Side-chain changes in a minibinder against a DUF427 protein

The target was a DUF427 domain-containing protein from Actinomycetes.

Target sequence: MKTRGHDIEVTAASDQVVVRVKDSVVAISSRPLVLTETGCPPRYYLPPDDVKMDLLRSSTTTSHCPFKGDAVYWSVDTGDDLAEDVVWSYPEPFERVEQIAGRLAFWAEKPGVTLEVNGQGA

Starting binder sequence: GYISYPPPTIEEDRLDLPAELIETAAEAIEALEAEPDVEVQFHDEDEYGNEFVSFYYKGRPAWLIIN

This is the structural model for those sequences.
């Protein structure tokens, strides 16, 4: 799907994605949606059923994307530390990306967060 | 207005511009074009009807949202 020099593609994949915060596994999924968009790294949107939601803590952080809608954020509580705002979701995304509604994406670049795709770091 | 960024965007990668004083797309383009390391791309409306100006800051996308 394309709009005025900003391309977004959402692709269903069967790659296994494992997300860890520190040494705690927060998510394991073999049914990610892979979102690519102009100027951004690829992002893996995982079903909430594949995420350990009891480790997530709601955040007051929000953001607006003119192509995807309004994102809400969570921190991850590993017991000793709080990894702030490392998870986001679009609960009511715009129509062009409605497929990602309610799925969770992760800040793979933050120190302490690792995201592996089929056993390889992303 | 305000400037929005794709998740995640750290504070040091954000443009320091008083976007709250900007009320139109024309004002946004003028202000953005005066900034170093900014490349204005286009303006449009999102599905809520909010006008926005798309730009790159140091090669990263960002959007100045009006309304």
């Amino acid at each position: 799907m394309k709009t005025r020099g900003h391309d977004i593609e959402v692709t269903a994949a069967s790659d296994q994605v494992v997300v860890r915060v520190k040494d705690s596994v927060v998510a394991i999924s073999s049914r990610p949606l892979v979102l690519t968009e102009t100027g951004c790294p690829p992002r893996y949107y995982l079903p909430p059923d594949d995420v350990k939601m009891d480790l997530l803590r709601s955040s007051t952080t929000t953001s607006h994307c003119p192509f995807k809608g309004d994102a809400v954020y969570w921190s991850v509580d590993t017991g000793d530390d709080l990894a702030e705002d490392v998870v986001w979701s679009y609960p009511e995304p715009f129509e062009r990306v409605e497929q990602i509604a309610g799925r969770l994406a992760f800040w793979a670049e933050k120190p302490g967060v690792t995201l592996e795709v089929n056993g390889q770091g992303a | 207005g305000y400037i929005s960024y794709p998740p995640p965007t750290i504070e040091e990668d954000r443009l320091d511009l008083p976007a709250e004083l900007i009320e139109t797309a024309a004002e946004a383009i003028e202000a953005l074009e005066a900034e170093p390391d900014v490349e204005v791309q286009f303006h449009d409306e999102d599905e809520y009807g909010n006008e926005f100006v798309s730009f790159y800051y140091k090669g990263r996308p960002a959007w100045l949202i009006i309304n």

Binding was never measured, and every structure and effect described here came from computational prediction.

The first design changed binder isoleucine 10 to proline, in a loop where it rested against target Trp107. Predicted affinity was essentially unchanged, so the starting sequence remained the parent, the best design so far and the basis for the next change. Proline reached the same tryptophan, apparently offering an adequate nonpolar surface.

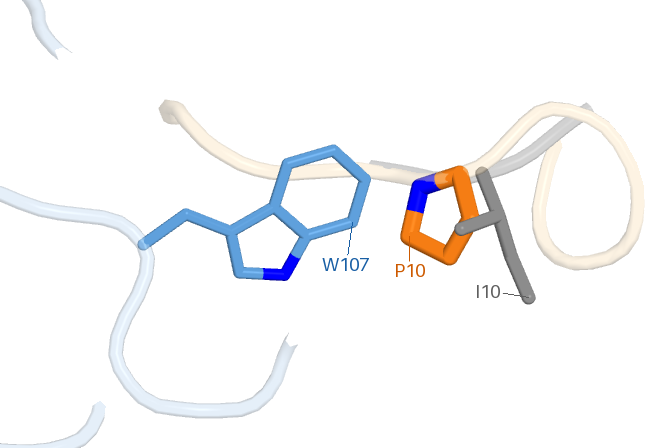
Isoleucine 10 to proline beside target Trp107, with the old side chain gray, the new one orange and the target blue. In every panel, a dashed line is a polar contact in that particular model; some don't hold up in repeat predictions, and the text doesn't count them.

Next came tyrosine 48 to serine. This loop tyrosine lay against target His64 and Phe94 and hydrogen-bonded to Asp70. The change was predicted to be tolerated, and the parent stayed. Serine only grazed Phe94, while binder Ser4 gained packing against His64, suggesting that the tyrosine's contacts were dispensable or compensated.

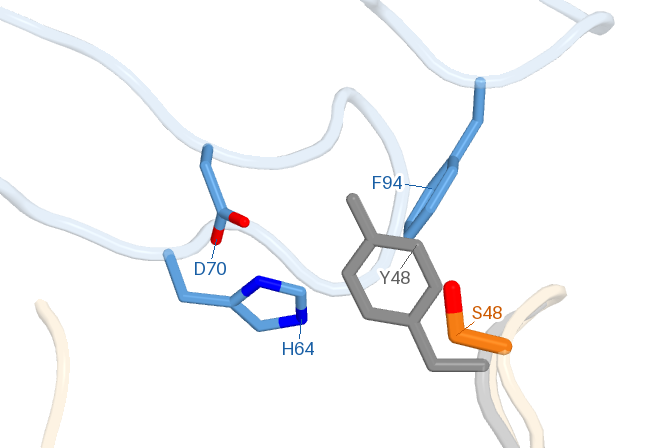
Tyrosine 48 to serine, with target His64, Asp70 and Phe94.

In the binder's third strand, phenylalanine 52 to tryptophan replaced a ring seated on target Pro66 and Phe67. Predicted affinity decreased sharply, and the change was dropped. The variant could not be placed reliably on the target; perhaps the larger indole did not fit.

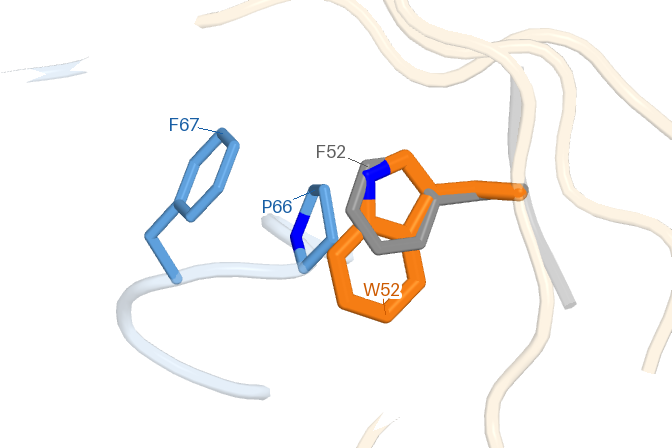
Phenylalanine 52 to tryptophan, overlaid on the parent's pose, with target Pro66 and Phe67.

Aspartate 46 to phenylalanine altered the second strand, where the aspartate hydrogen-bonded to target His64 and touched Pro66 and Phe94. This was predicted to be very damaging and was rejected. No dependable binding arrangement emerged, possibly because phenylalanine added bulk while removing the hydrogen bond.

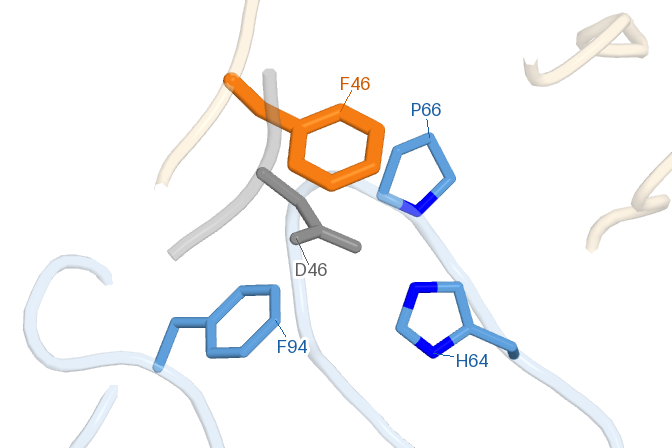
Aspartate 46 to phenylalanine among target His64, Pro66 and Phe94.

In the first strand, tyrosine 2 to lysine replaced a residue that merely brushed target His64. Predicted affinity held level, and the parent was retained. Lysine found no lasting partner, and binder Asp44 lost its salt bridge to target Arg4, so neither of the old interactions appeared essential.

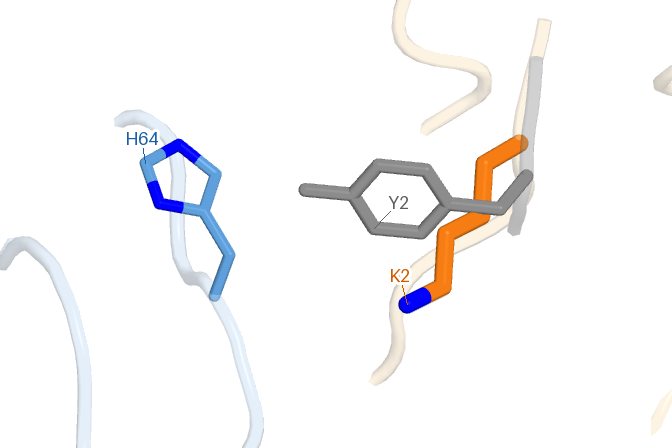
Tyrosine 2 to lysine near target His64.

Tyrosine 56 to phenylalanine removed a hydroxyl from a third-strand ring that scarcely reached target Thr38. Predicted affinity increased, and this design became the parent. Phenylalanine settled against Thr38, and binder Phe42 gained contact with target Gly5. Without a hydroxyl needing water or a polar partner, the ring could probably sit closer.

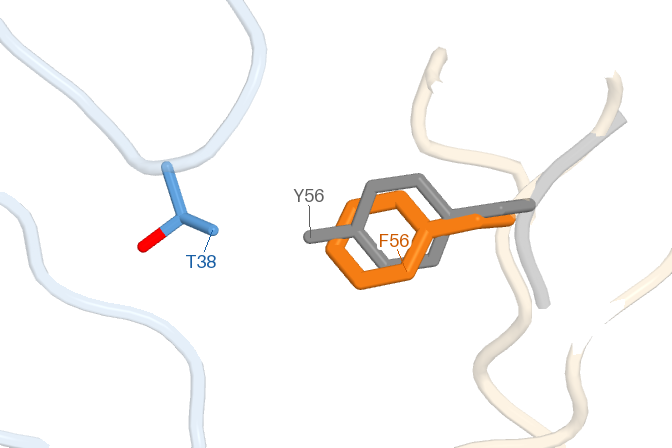
Tyrosine 56 to phenylalanine beside target Thr38.

On that parent, aspartate 46 to leucine again replaced the side chain that hydrogen-bonded to target His64 beside Pro66 and Phe94. Predicted affinity was far lower, so aspartate stayed. The complex could not be modelled with confidence. With both aromatic and aliphatic replacements failing, the site seemed to need a compact polar group.

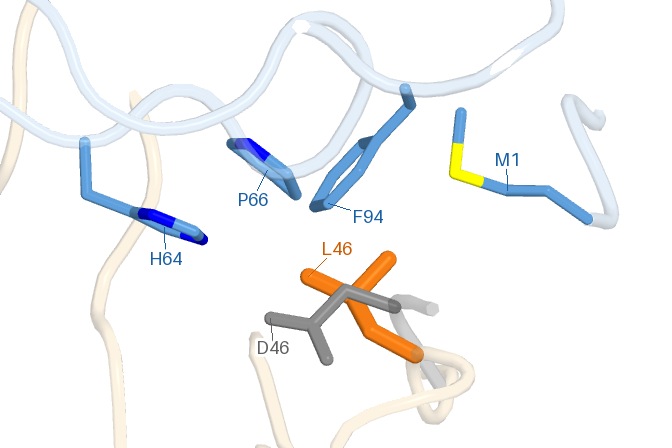
Aspartate 46 to leucine, with target Met1, His64, Pro66 and Phe94.

Proline 6 to asparagine changed a binder loop residue lying against target Cys40. It was expected to reduce affinity greatly and was discarded. Asparagine kept that contact and hydrogen-bonded to target Glu37, but binder Pro7, Pro8 and Ile10 lost their packing against target Tyr73, Trp88 and Trp107, respectively. Proline's rigidity had probably held the loop in place.

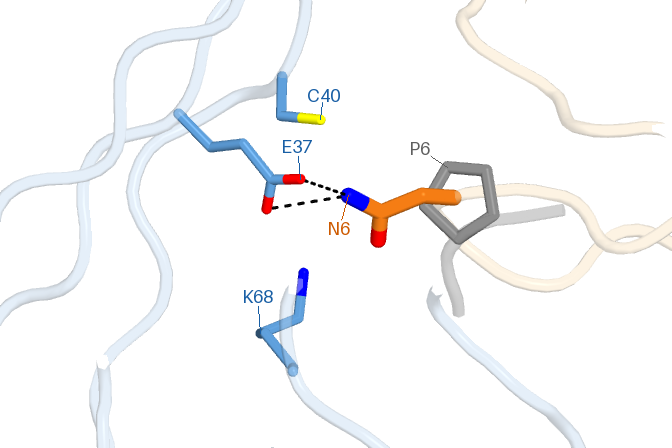
Proline 6 to asparagine, with target Glu37, Cys40 and Lys68.

In the fourth strand, isoleucine 65 to phenylalanine enlarged a side chain touching target His64. This was predicted to be advantageous and was carried forward. The ring kept His64 and also reached target Pro66, plausibly because a broad aromatic face suits both histidine and proline rings.

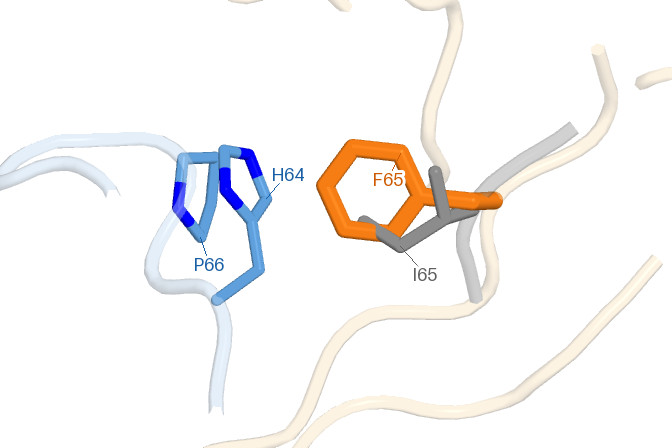
Isoleucine 65 to phenylalanine beside target His64 and Pro66.

Proline 8 to glycine removed a loop side chain that leaned on target Trp88 and Trp107. Predicted affinity was much higher, making this the new parent. Gly8 formed a backbone hydrogen bond to Trp107, binder Pro7 formed one to target Arg43, and binder Phe42 reached target Thr3. Glycine has the amide hydrogen that proline lacks and far more backbone freedom, which likely let the loop align for hydrogen bonding.

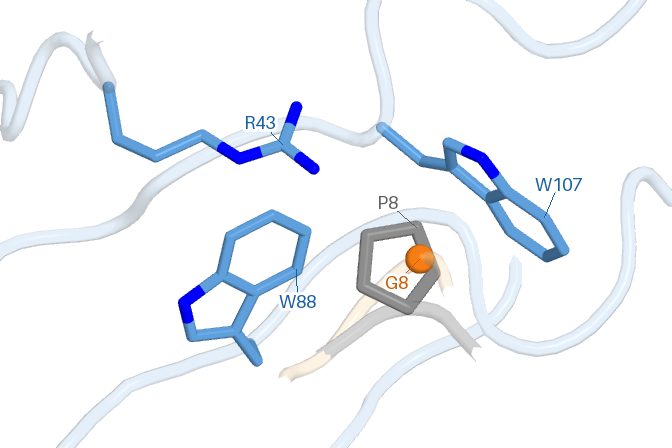
Proline 8 to glycine, with target Arg43, Trp88 and Trp107.

In the same loop, proline 6 to glutamine replaced the ring resting on target Cys40. Predicted affinity decreased, and proline was kept. Glutamine still touched Cys40 and hydrogen-bonded to target Glu37 and Lys68, while binder Phe42 lost target Thr3. As with asparagine, added polar contacts apparently could not make up for proline's constraint.

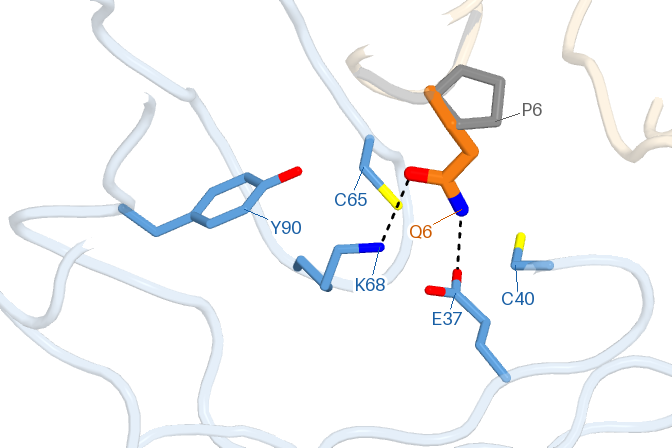
Proline 6 to glutamine, with target Glu37, Cys40 and Lys68 among its neighbors.

Phenylalanine 42 to tyrosine added a hydroxyl to a second-strand ring nestled among target Thr3, Arg4, Gly5 and Phe67. The change was expected to hurt and was set aside. Tyrosine retained Arg4 and Gly5 but lost Thr3 and Phe67, suggesting that the ring shifted to accommodate its polar tip.

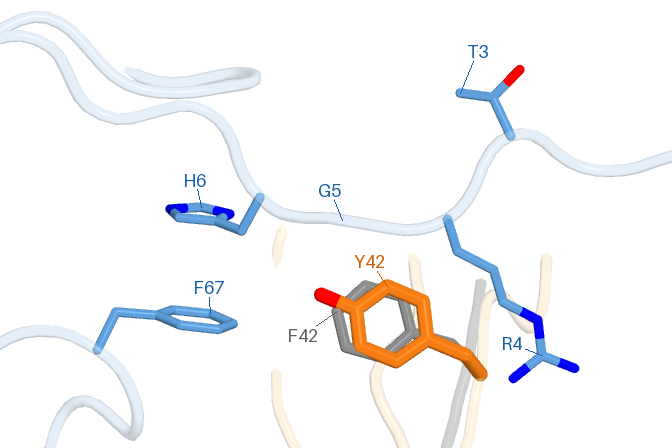
Phenylalanine 42 to tyrosine, with target Thr3, Arg4, Gly5, His6 and Phe67.

Glycine 8 to isoleucine put a branched side chain where the binder's loop backbone hydrogen-bonded to target Trp107. A large decrease in predicted affinity followed, so glycine remained. Isoleucine met target Cys40 and Pro41 instead. Binder Pro7 took over the bond to Trp107, and binder Ile10 lost its contact there, as though the added bulk had pushed the loop out of register.

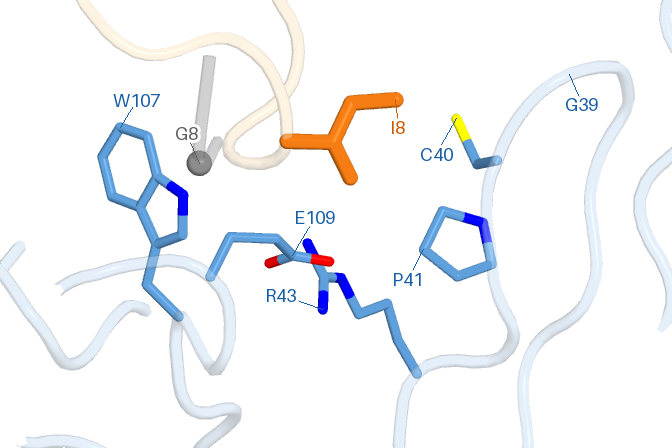
Glycine 8 to isoleucine, with target residues including Cys40, Pro41, Arg43 and Trp107.

Serine 4 to leucine replaced a first-strand residue hydrogen-bonded to the backbone of target His64. This was predicted to be severely damaging and was not kept. Leucine touched His64 without that bond, and binder Asp46 lost contact with target Phe94. The small hydroxyl had probably anchored the strand in a way a larger hydrocarbon could not.

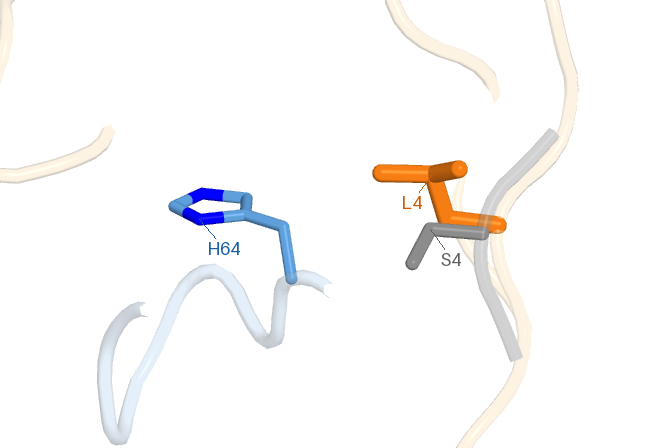
Serine 4 to leucine beside target His64.

Histidine 43 to tyrosine changed a second-strand residue with no persistent target contact in the parent. Predicted affinity stayed about the same, and the parent stood. Tyrosine found no partner either, which may explain the indifference, although binder Phe42 slipped from target Thr3.

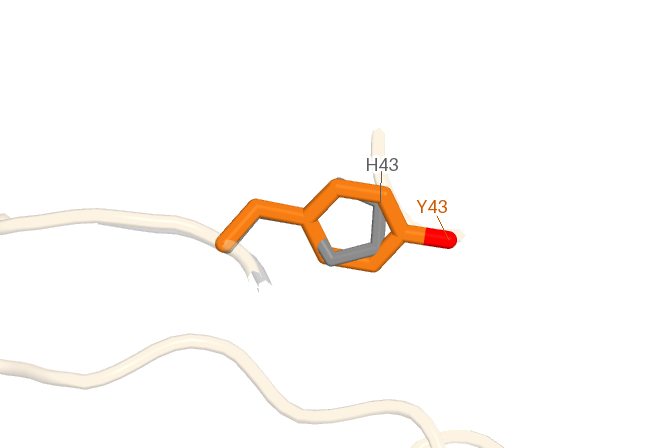
Histidine 43 to tyrosine, with no target residue near enough to draw.

Histidine 43 to serine put a smaller side chain at that same unengaged position. It was predicted to be tolerated, without displacing the parent. Serine skimmed target Arg4, binder Tyr48 regained its hydrogen bond to target Asp70, and binder Phe42 lost target Thr3. Side-chain size seemed to matter little here.

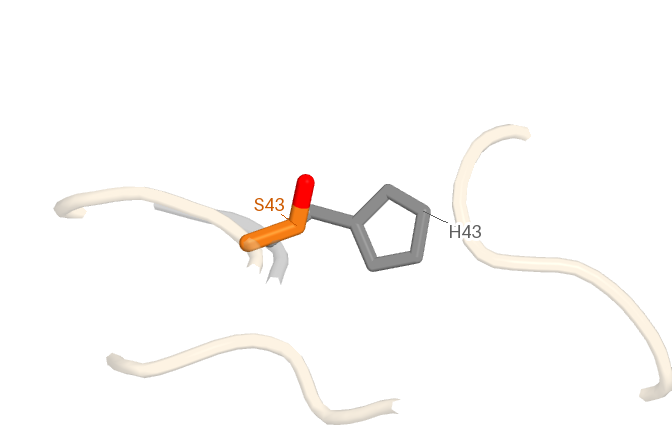
Histidine 43 to serine, with no target residue within drawing range.

The best design overall combined tyrosine 56 to phenylalanine, isoleucine 65 to phenylalanine and proline 8 to glycine. Its interface was confidently modelled, and its predicted affinity was far higher than the starting binder's.

Final binder sequence: GYISYPPGTIEEDRLDLPAELIETAAEAIEALEAEPDVEVQFHDEDEYGNEFVSFFYKGRPAWLFIN

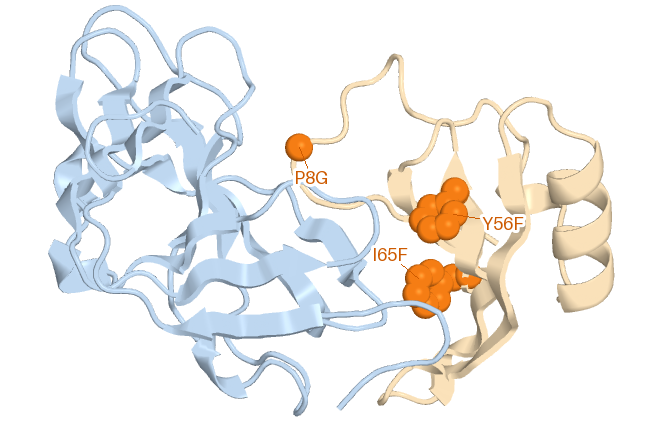
The whole final complex, with the target pale blue, the binder pale orange and side chains that differ from the start as orange spheres.

For this target, the predictions favored well-fitted aromatic rings around its His64 to Phe67 stretch, supplied by binder Phe42, Phe52, Trp63 and Phe65, with Phe56 against target Thr38. They also favored small polar anchors, binder Ser4 and Asp46, hydrogen-bonded to target His64. In the binder's loop, rigid Pro6 and flexible Gly8 were preferred, flanking Pro7 against target Tyr73 and Trp88, with backbone hydrogen bonds to target Arg43 and Trp107. Binder Pro7 and Trp63 were never varied, so their roles were inferred from contacts alone.

Binder positions 2, 10, 43 and 48 tolerated the replacements tried. The predictions argued against bulky hydrophobic residues at 4, 8 and 46, amide side chains at 6, a ring hydroxyl at 42 or 56, and tryptophan at 52.